Client: The target is a hemerythrin-like domain-containing protein from a hydrothermal vent metagenome.
Target sequence: MGNIDKLKQHHIDIKKIAEDMYGHLDEKALSRNATEVRSLMTSVGGKLLVHLSGENSNVYPPLLASEDPAVKATAEKFQKEIEEVKAALASYTGNWPTAASIEGKPAEFIDETKKVFALLTERMAREDKELYTLLPAEDAQPQ
Starting nanobody: QVQLQESGGGLVQAGGSLRLSCAASGNIFRINAMGWYRQAPGKEREFVAAIDIEGIPAYADSVKGRFTISRDNAKNTVYLQMNSLKPEDTAVYYCASVWGDYWGQGTQVTVSS

Co-folded model of the target and the binder:
């Protein structure tokens, strides 16, 4: 599996965890026990760290070094925009650092979770369609 | 400067156990979830386990039930107890902050068949 295919697989895996998390967004259940949701939040974070590391190693360096000004400009735009996504994720994890914090305000947690994962899902779709397509094909077909 | 130092790797037979440690310098430990990642030769780095500041763990499916992550906040240390080890667990294991840019240098775990 080439580097781009691995990055796309990360998107699939993260979406699966997000879907599992959405299945736990019940206000009454969360007010009683948010431990599983906290664990899922930590899992998403763990997988995102691997994913971002792969992008920083395999996506941005060749695109930012491109002699095509349009390719370089797109990579710079995506790199700048990811800082906003990272800031939203940092704020989200900072607001909900413990299961008790979620149990105390489950409706607010549900609302913020939906917003953050919609942002993340939209970002991943744009990466698949607009960013990764700028990289040269990793396979030798047809040579 | 924040530094993460892994230790406890080594060679072990399949079915055996190892305990990895990750000592963190600085205050990053208190505000971030800490995690373990691994990279086998020719493979991508993958998530293994993480533990939040409250001690709630998360595990990759491939290690759930066999590995246990824990933390000692007084020592700024995260542990990974690895039981029932398999040859496919052979990798360099890295400690990292889940939401930060800090990685350790890695410790080799080799599981012989």
């Amino acid at each position: 599996m080439g580097n781009i295919d691995k990055l796309k697989q990360h998107h699939i895996d993260i979406k699966k965890i997000a879907e599992d998390m959405y299945g736990h967004l019940d206000e009454k259940a969360l007010s009683r026990n948010a431990t599983e949701v906290r664990s899922l939040m930590t899992s998403v974070g763990g997988k995102l760290l691997v994913h971002l590391s792969g992008e920083n190693s395999n996506v941005y360096p060749p695109l930012l070094a491109s002699e095509d000004p349009a390719v370089k400009a797109t990579a710079e735009k995506f790199q700048k925009e990811i800082e906003e996504v990272k800031a939203a994720l940092a704020s989200y994890t900072g607001n909900w650092p413990t299961a008790a914090s979620i149990e105390g305000k489950p409706a607010e947690f549900i609302d913020e979770t939906k917003k953050v994962f919609a942002l993340l899902t939209e970002r991943m779709a744009r990466e698949d369609k607009e960013l990764y397509t700028l990289l040269p094909a990793e396979d030798a077909q047809p040579q | 400067q924040v530094q993460l130092q892994e230790s406890g790797g080594g060679l072990v037979q399949a079915g055996g156990s190892l305990r990895l440690s990750c000592a963190a310098s600085g205050n990053i430990f208190r505000i971030n979830a800490m995690g373990w990642y691994r990279q086998a030769p020719g493979k991508e780095r993958e998530f293994v386990a993480a533990i939040d500041i409250e001690g709630i763990p998360a595990y990759a499916d491939s290690v759930k039930g066999r590995f246990t992550i824990s933390r000692d906040n007084a020592k700024n240390t995260v542990y990974l107890q690895m039981n029932s080890l398999k040859p496919e667990d052979t990798a360099v294991y890295y400690c990292a902050s889940v939401w930060g840019d800090y990685w350790g240098q890695g410790t080799q775990v080799t599981v012989s068949s």

Consultant: All the structures and binding effects we discuss are computed rather than measured.

Client: The first trial is E54D in CDR2, numbering sequentially along each chain. What happens?

Consultant: Computed binding is essentially unchanged. The nanobody's Glu54 rests against target Thr98 and hydrogen-bonds to the backbone of target Ala99. The shorter Asp keeps only the Thr98 contact, while binder Ile53 also settles against that threonine. The hydrogen bond appears dispensable, and the starting design remains the incumbent.

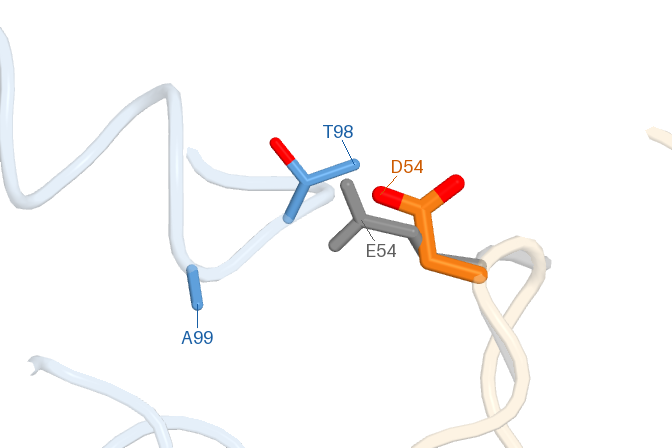
E54D beside target Thr98 and Ala99, with the old side chain gray, the new one orange and target residues blue. Throughout, dashed lines are the polar contacts of just the one model drawn; the text goes by what most predictions agree on, which may be fewer bonds.

Client: What about A58T+A96F?

Consultant: The pair is predicted to impair binding severely. In CDR2, Ala58 lies against target Ser39, Thr42 and Ser43; in CDR3, Ala96 grazes target Leu49. The larger side chains may not fit, but the variant has no reliable pose, and neither mutation can be singled out.

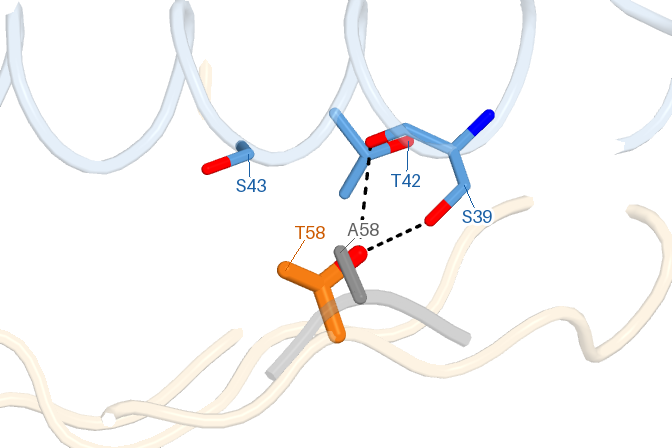
A58T with target Ser39, Thr42 and Ser43.

Client: And D52Q, in CDR2?

Consultant: Computed binding goes down. Asp52 forms a salt bridge with target Arg38. Gln still touches and hydrogen-bonds to that arginine, but it is neutral, so losing the charge pairing is the likely cost.

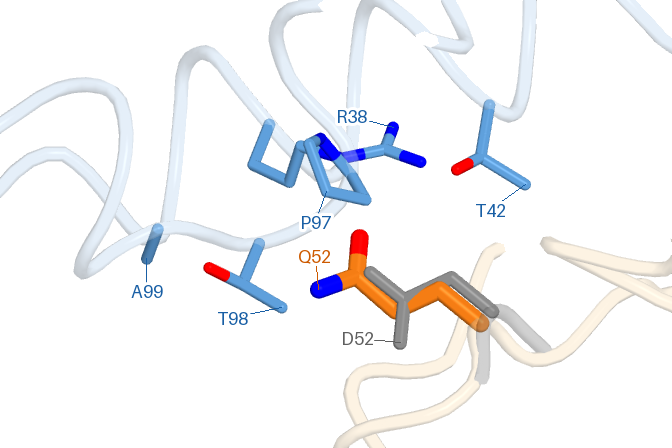
D52Q with target Arg38, Thr42, Pro97, Thr98 and Ala99.

Client: How does I53F fare, next door?

Consultant: It is predicted to impair binding. Ile53 just reaches Pro97 in a target loop, whereas Phe makes no lasting contact. The ring seems to add bulk without finding a surface to cover.

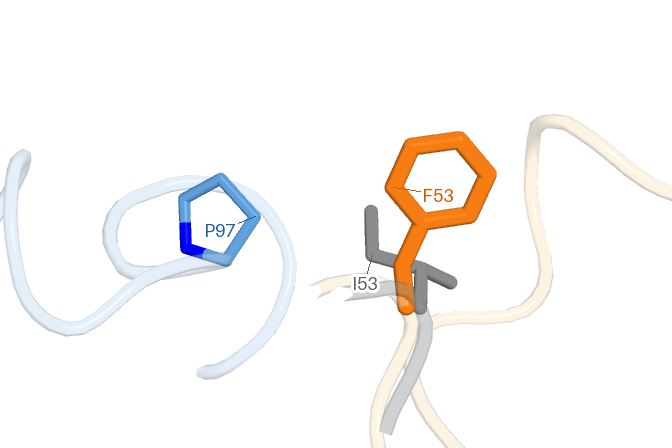
I53F near target Pro97.

Client: What does D52M+I56L do in the same CDR?

Consultant: Computed binding drops sharply. Met cannot reproduce Asp52's salt bridge to target Arg38, and Leu changes the branching where Ile56 meets target Thr35, Arg38 and Ser39. Either could matter, but the pose is too uncertain to show new contacts. The starting design is still the incumbent.

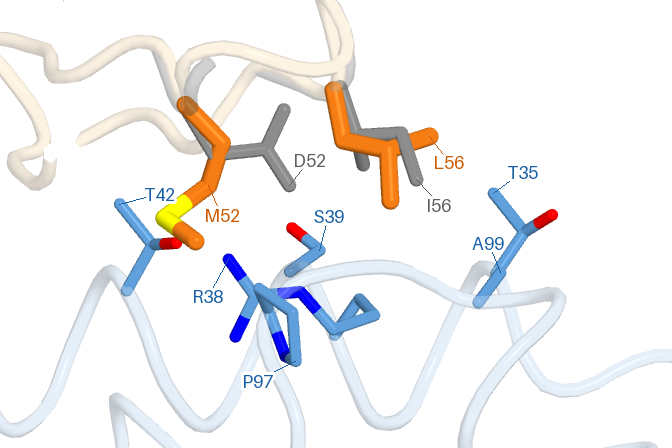
D52M+I56L laid onto the earlier pose, with target Thr35, Arg38, Ser39, Thr42, Pro97 and Ala99.

Client: What comes of W99Y, in CDR3?

Consultant: It is predicted to improve binding, and this becomes the incumbent. Trp99 lies against Gly45, Leu89 and Thr93 on the target's helices, while Tyr keeps only Thr93. A smaller aromatic ring may be easier to accommodate, though the contacts alone don't explain the gain.

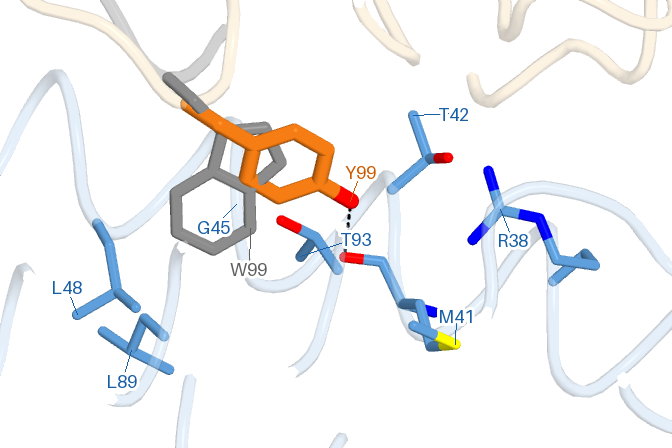
W99Y among target Arg38, Met41, Thr42, Gly45, Leu48, Leu89 and Thr93.

Client: And D101W, also in CDR3?

Consultant: Computed binding goes up, so Trp101 joins Tyr99 in the incumbent. Asp101 only brushes target Leu49. Trp nestles against target Leu48, Leu49, Leu52, Lys86 and Leu89 and hydrogen-bonds to the Lys86 backbone. That chemistry plausibly explains the gain: a broad ring covers the leucines, and its NH can donate a hydrogen bond.

The pose also shifts. Binder Tyr99 now touches target Met41 and hydrogen-bonds to the Gly45 backbone, and binder Ile53 meets target Pro97. Framework Tyr37 and Phe47 leave target Gly46, and framework Glu44 leaves target Lys6.

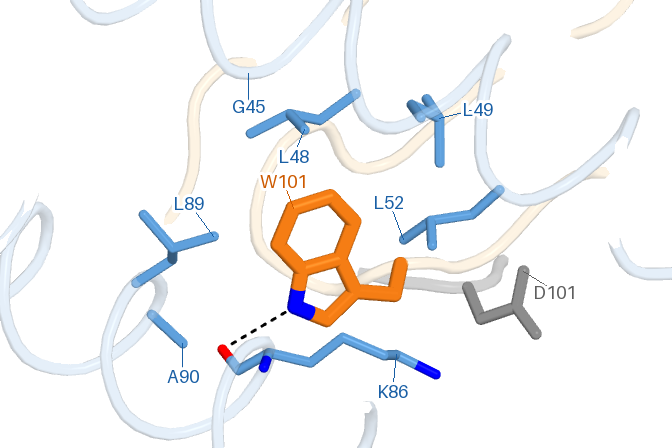
D101W with target Gly45, Leu48, Leu49, Leu52, Lys86, Leu89 and Ala90.

Client: Back in CDR2, what about E54R?

Consultant: Computed binding falls steeply. Arg keeps Glu54's contact with target Thr98 but loses the hydrogen bond to the Ala99 backbone. Asp loses that bond without penalty, so the positive charge or extra length is the likelier problem.

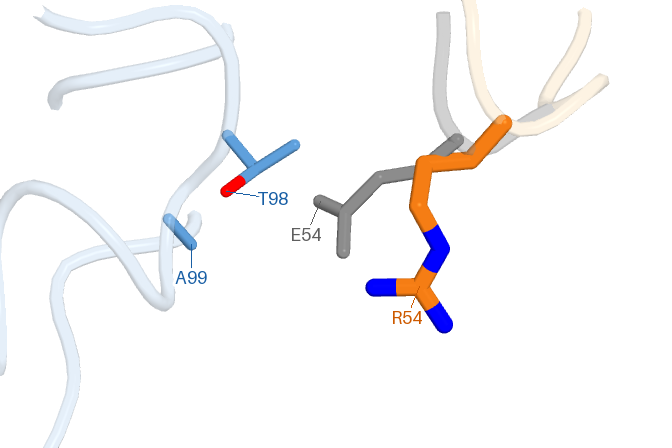
E54R beside target Thr98 and Ala99.

Client: How does E54D+V98I compare?

Consultant: Together they are predicted to improve binding, and both enter the incumbent. Asp54 again keeps target Thr98 and gives up Ala99. In CDR3, Ile98 sits on target Gly45 as Val did; glycine has no side chain, so it may leave room for a larger nonpolar partner. Framework Trp103 trades packing on target Ser53 for a hydrogen bond to it, and framework Tyr37 leaves target Leu49. E54D alone changes little in the starting design, which hints at Ile98, but V98I is untested by itself.

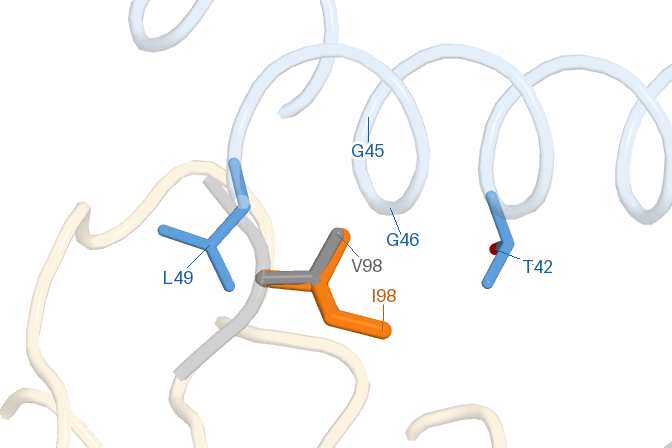
V98I with target Thr42, Gly45, Gly46 and Leu49.

Client: What is the effect of S97E, in CDR3?

Consultant: It is predicted to impair binding. Ser and Glu both merely skim target Leu49, so the new charge finds no partner. Binder Trp103 also loses its hydrogen bond to target Ser53, suggesting an indirect effect through the loop.

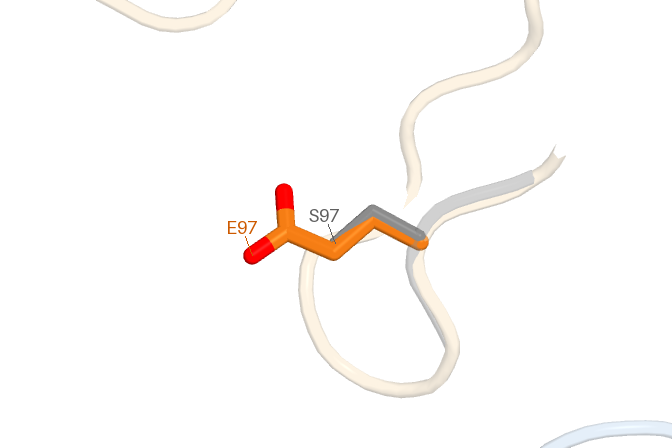
S97E, with no target residue close enough to draw.

Client: And Y99D?

Consultant: Computed binding goes down a long way. By now Tyr99 covers target Met41, Gly45, Leu89 and Thr93 and hydrogen-bonds to the backbones of Met41 and Gly45. Asp retains only Thr93, and the bond from binder Trp103 to target Ser53 disappears. A short, charged side chain probably suits this largely nonpolar site poorly.

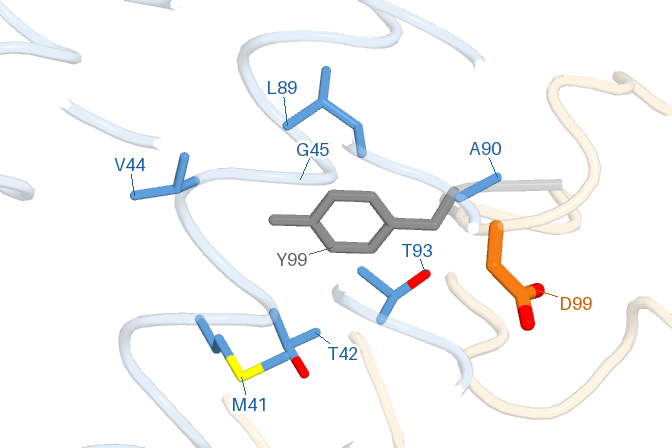
Y99D with target Met41, Thr42, Val44, Gly45, Leu89, Ala90 and Thr93.

Client: What happens with I98N?

Consultant: It is predicted to impair binding greatly. Asn keeps Ile98's contact with target Gly45, reaches Leu49 and hydrogen-bonds to the Thr42 backbone, while binder Asp52 regains its salt bridge to target Arg38. However, framework Glu44 and Trp103 lose target Val50, and Trp103 loses its Ser53 bond. The new polar contacts may not repay the cost of shielding an amide from water.

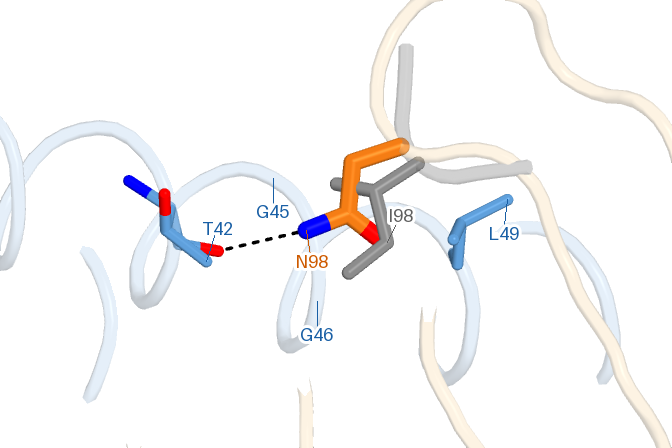
I98N with target Thr42, Gly45, Gly46 and Leu49.

Client: What about W101D, which restores the starting residue?

Consultant: Computed binding plunges. Asp touches only target Leu49, giving up Trp's hold on Leu48, Leu52, Lys86 and Leu89 and its backbone hydrogen bond. Binder Ile53 also leaves target Pro97 and Thr98. Framework Tyr37 gains contacts with target Gly46 and Leu49, but these apparently cannot replace the tryptophan.

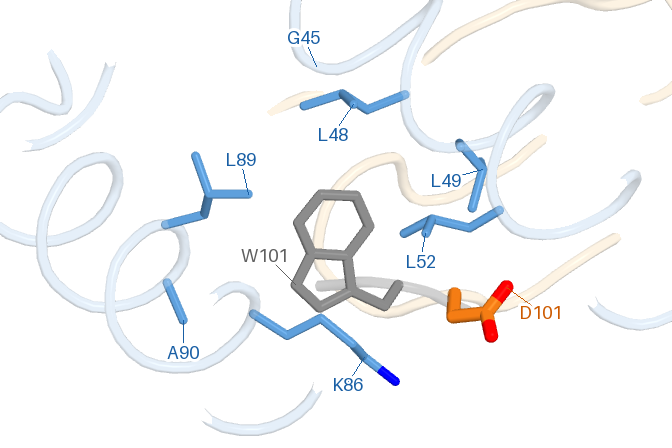
W101D with target Gly45, Leu48, Leu49, Leu52, Lys86, Leu89 and Ala90.

Client: How about A50V, in CDR2?

Consultant: Predicted binding holds about level, so the incumbent keeps Ala50. Ala scarcely reaches target Thr42, whereas Val rests against it, and binder Ile98 picks up target Gly46. There seems to be room here, but little reward for filling it.

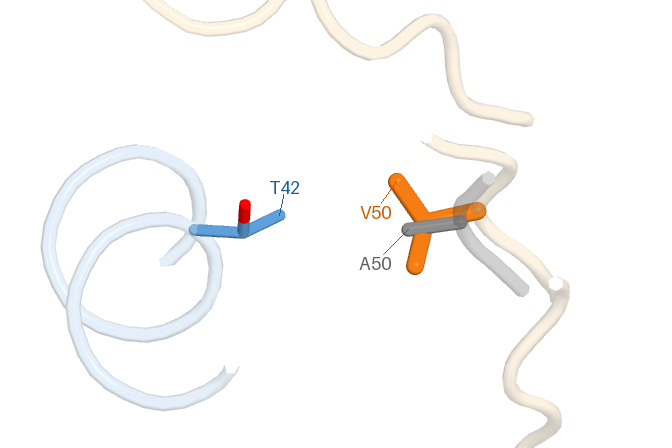
A50V beside target Thr42.

Client: And Y99S?

Consultant: It is predicted to impair binding. Ser touches and hydrogen-bonds to target Thr93, but loses Tyr's contacts with Met41, Gly45 and Leu89, including the backbone bonds. Binder Trp103 again loses its bond to target Ser53. A hydroxyl without the ring's reach seems insufficient, though Ser costs less than Asp, perhaps because it is uncharged.

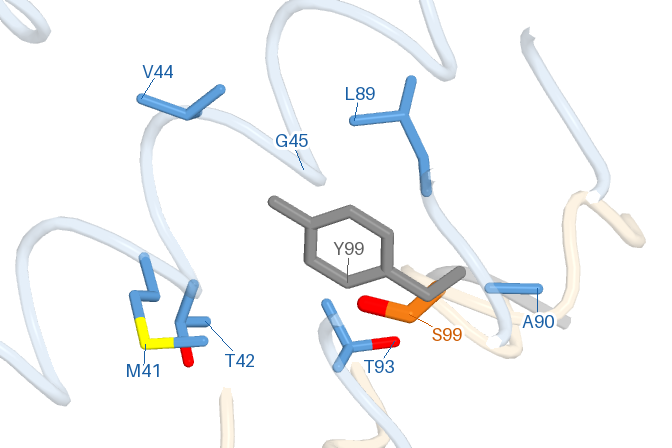
Y99S with target Met41, Thr42, Val44, Gly45, Leu89, Ala90 and Thr93.

Client: What does Y102G do, in CDR3?

Consultant: Computed binding hardly moves, and the incumbent stands. Tyr102 and Gly both have only a glancing contact with target Leu49, so this ring probably contributes little to the interface.

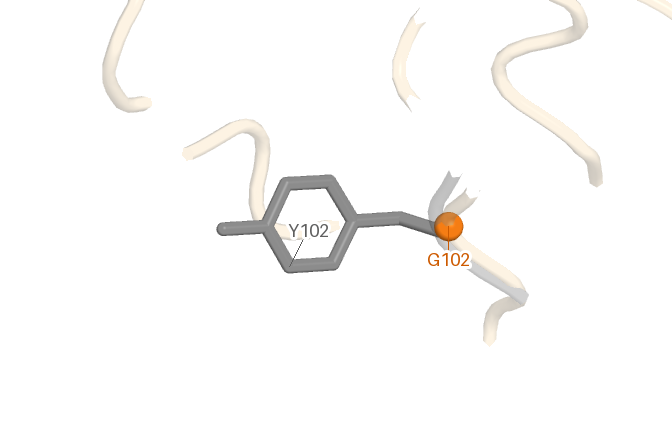
Y102G, with no target residue near enough to show.

Client: Which design is best overall?

Consultant: The one carrying E54D+V98I+W99Y+D101W. It is predicted to bind far better than the starting nanobody, with a confidently modelled interface.
Final sequence: QVQLQESGGGLVQAGGSLRLSCAASGNIFRINAMGWYRQAPGKEREFVAAIDIDGIPAYADSVKGRFTISRDNAKNTVYLQMNSLKPEDTAVYYCASIYGWYWGQGTQVTVSS

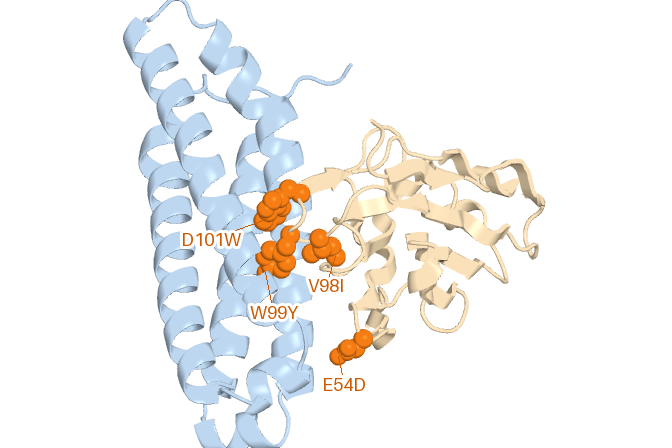
The final complex, with the target pale blue, the binder pale orange and side chains that differ from the start as orange spheres.

Client: So what does this target want from a binder?

Consultant: The predictions favor a nonpolar and aromatic CDR3 against the target's helices. Trp at binder position 101 covers the leucine patch and bonds to the Lys86 backbone. Tyr at 99 spans target Met41, Gly45, Leu89 and Thr93, and a branched nonpolar residue such as Ile at 98 sits over target Gly45.

Around that core, framework Tyr37, Glu44 and Trp103 meet target Val50, with Glu44 hydrogen-bonding to target His10 and Trp103 to target Ser53. In CDR2, the predictions favor Ile53 against target Pro97 and Thr98, and either acidic residue at 54. Asp52 is preferred to Gln in the starting pose, though its final partner is target Thr42 rather than Arg38.

They disfavor Asp at binder positions 99 and 101, Ser at 99, Asn at 98, Glu at 97, Arg at 54 and Phe at 53, along with the pairs A58T+A96F and D52M+I56L. Positions 50 and 102 tolerate the mutations tried, with no predicted gain.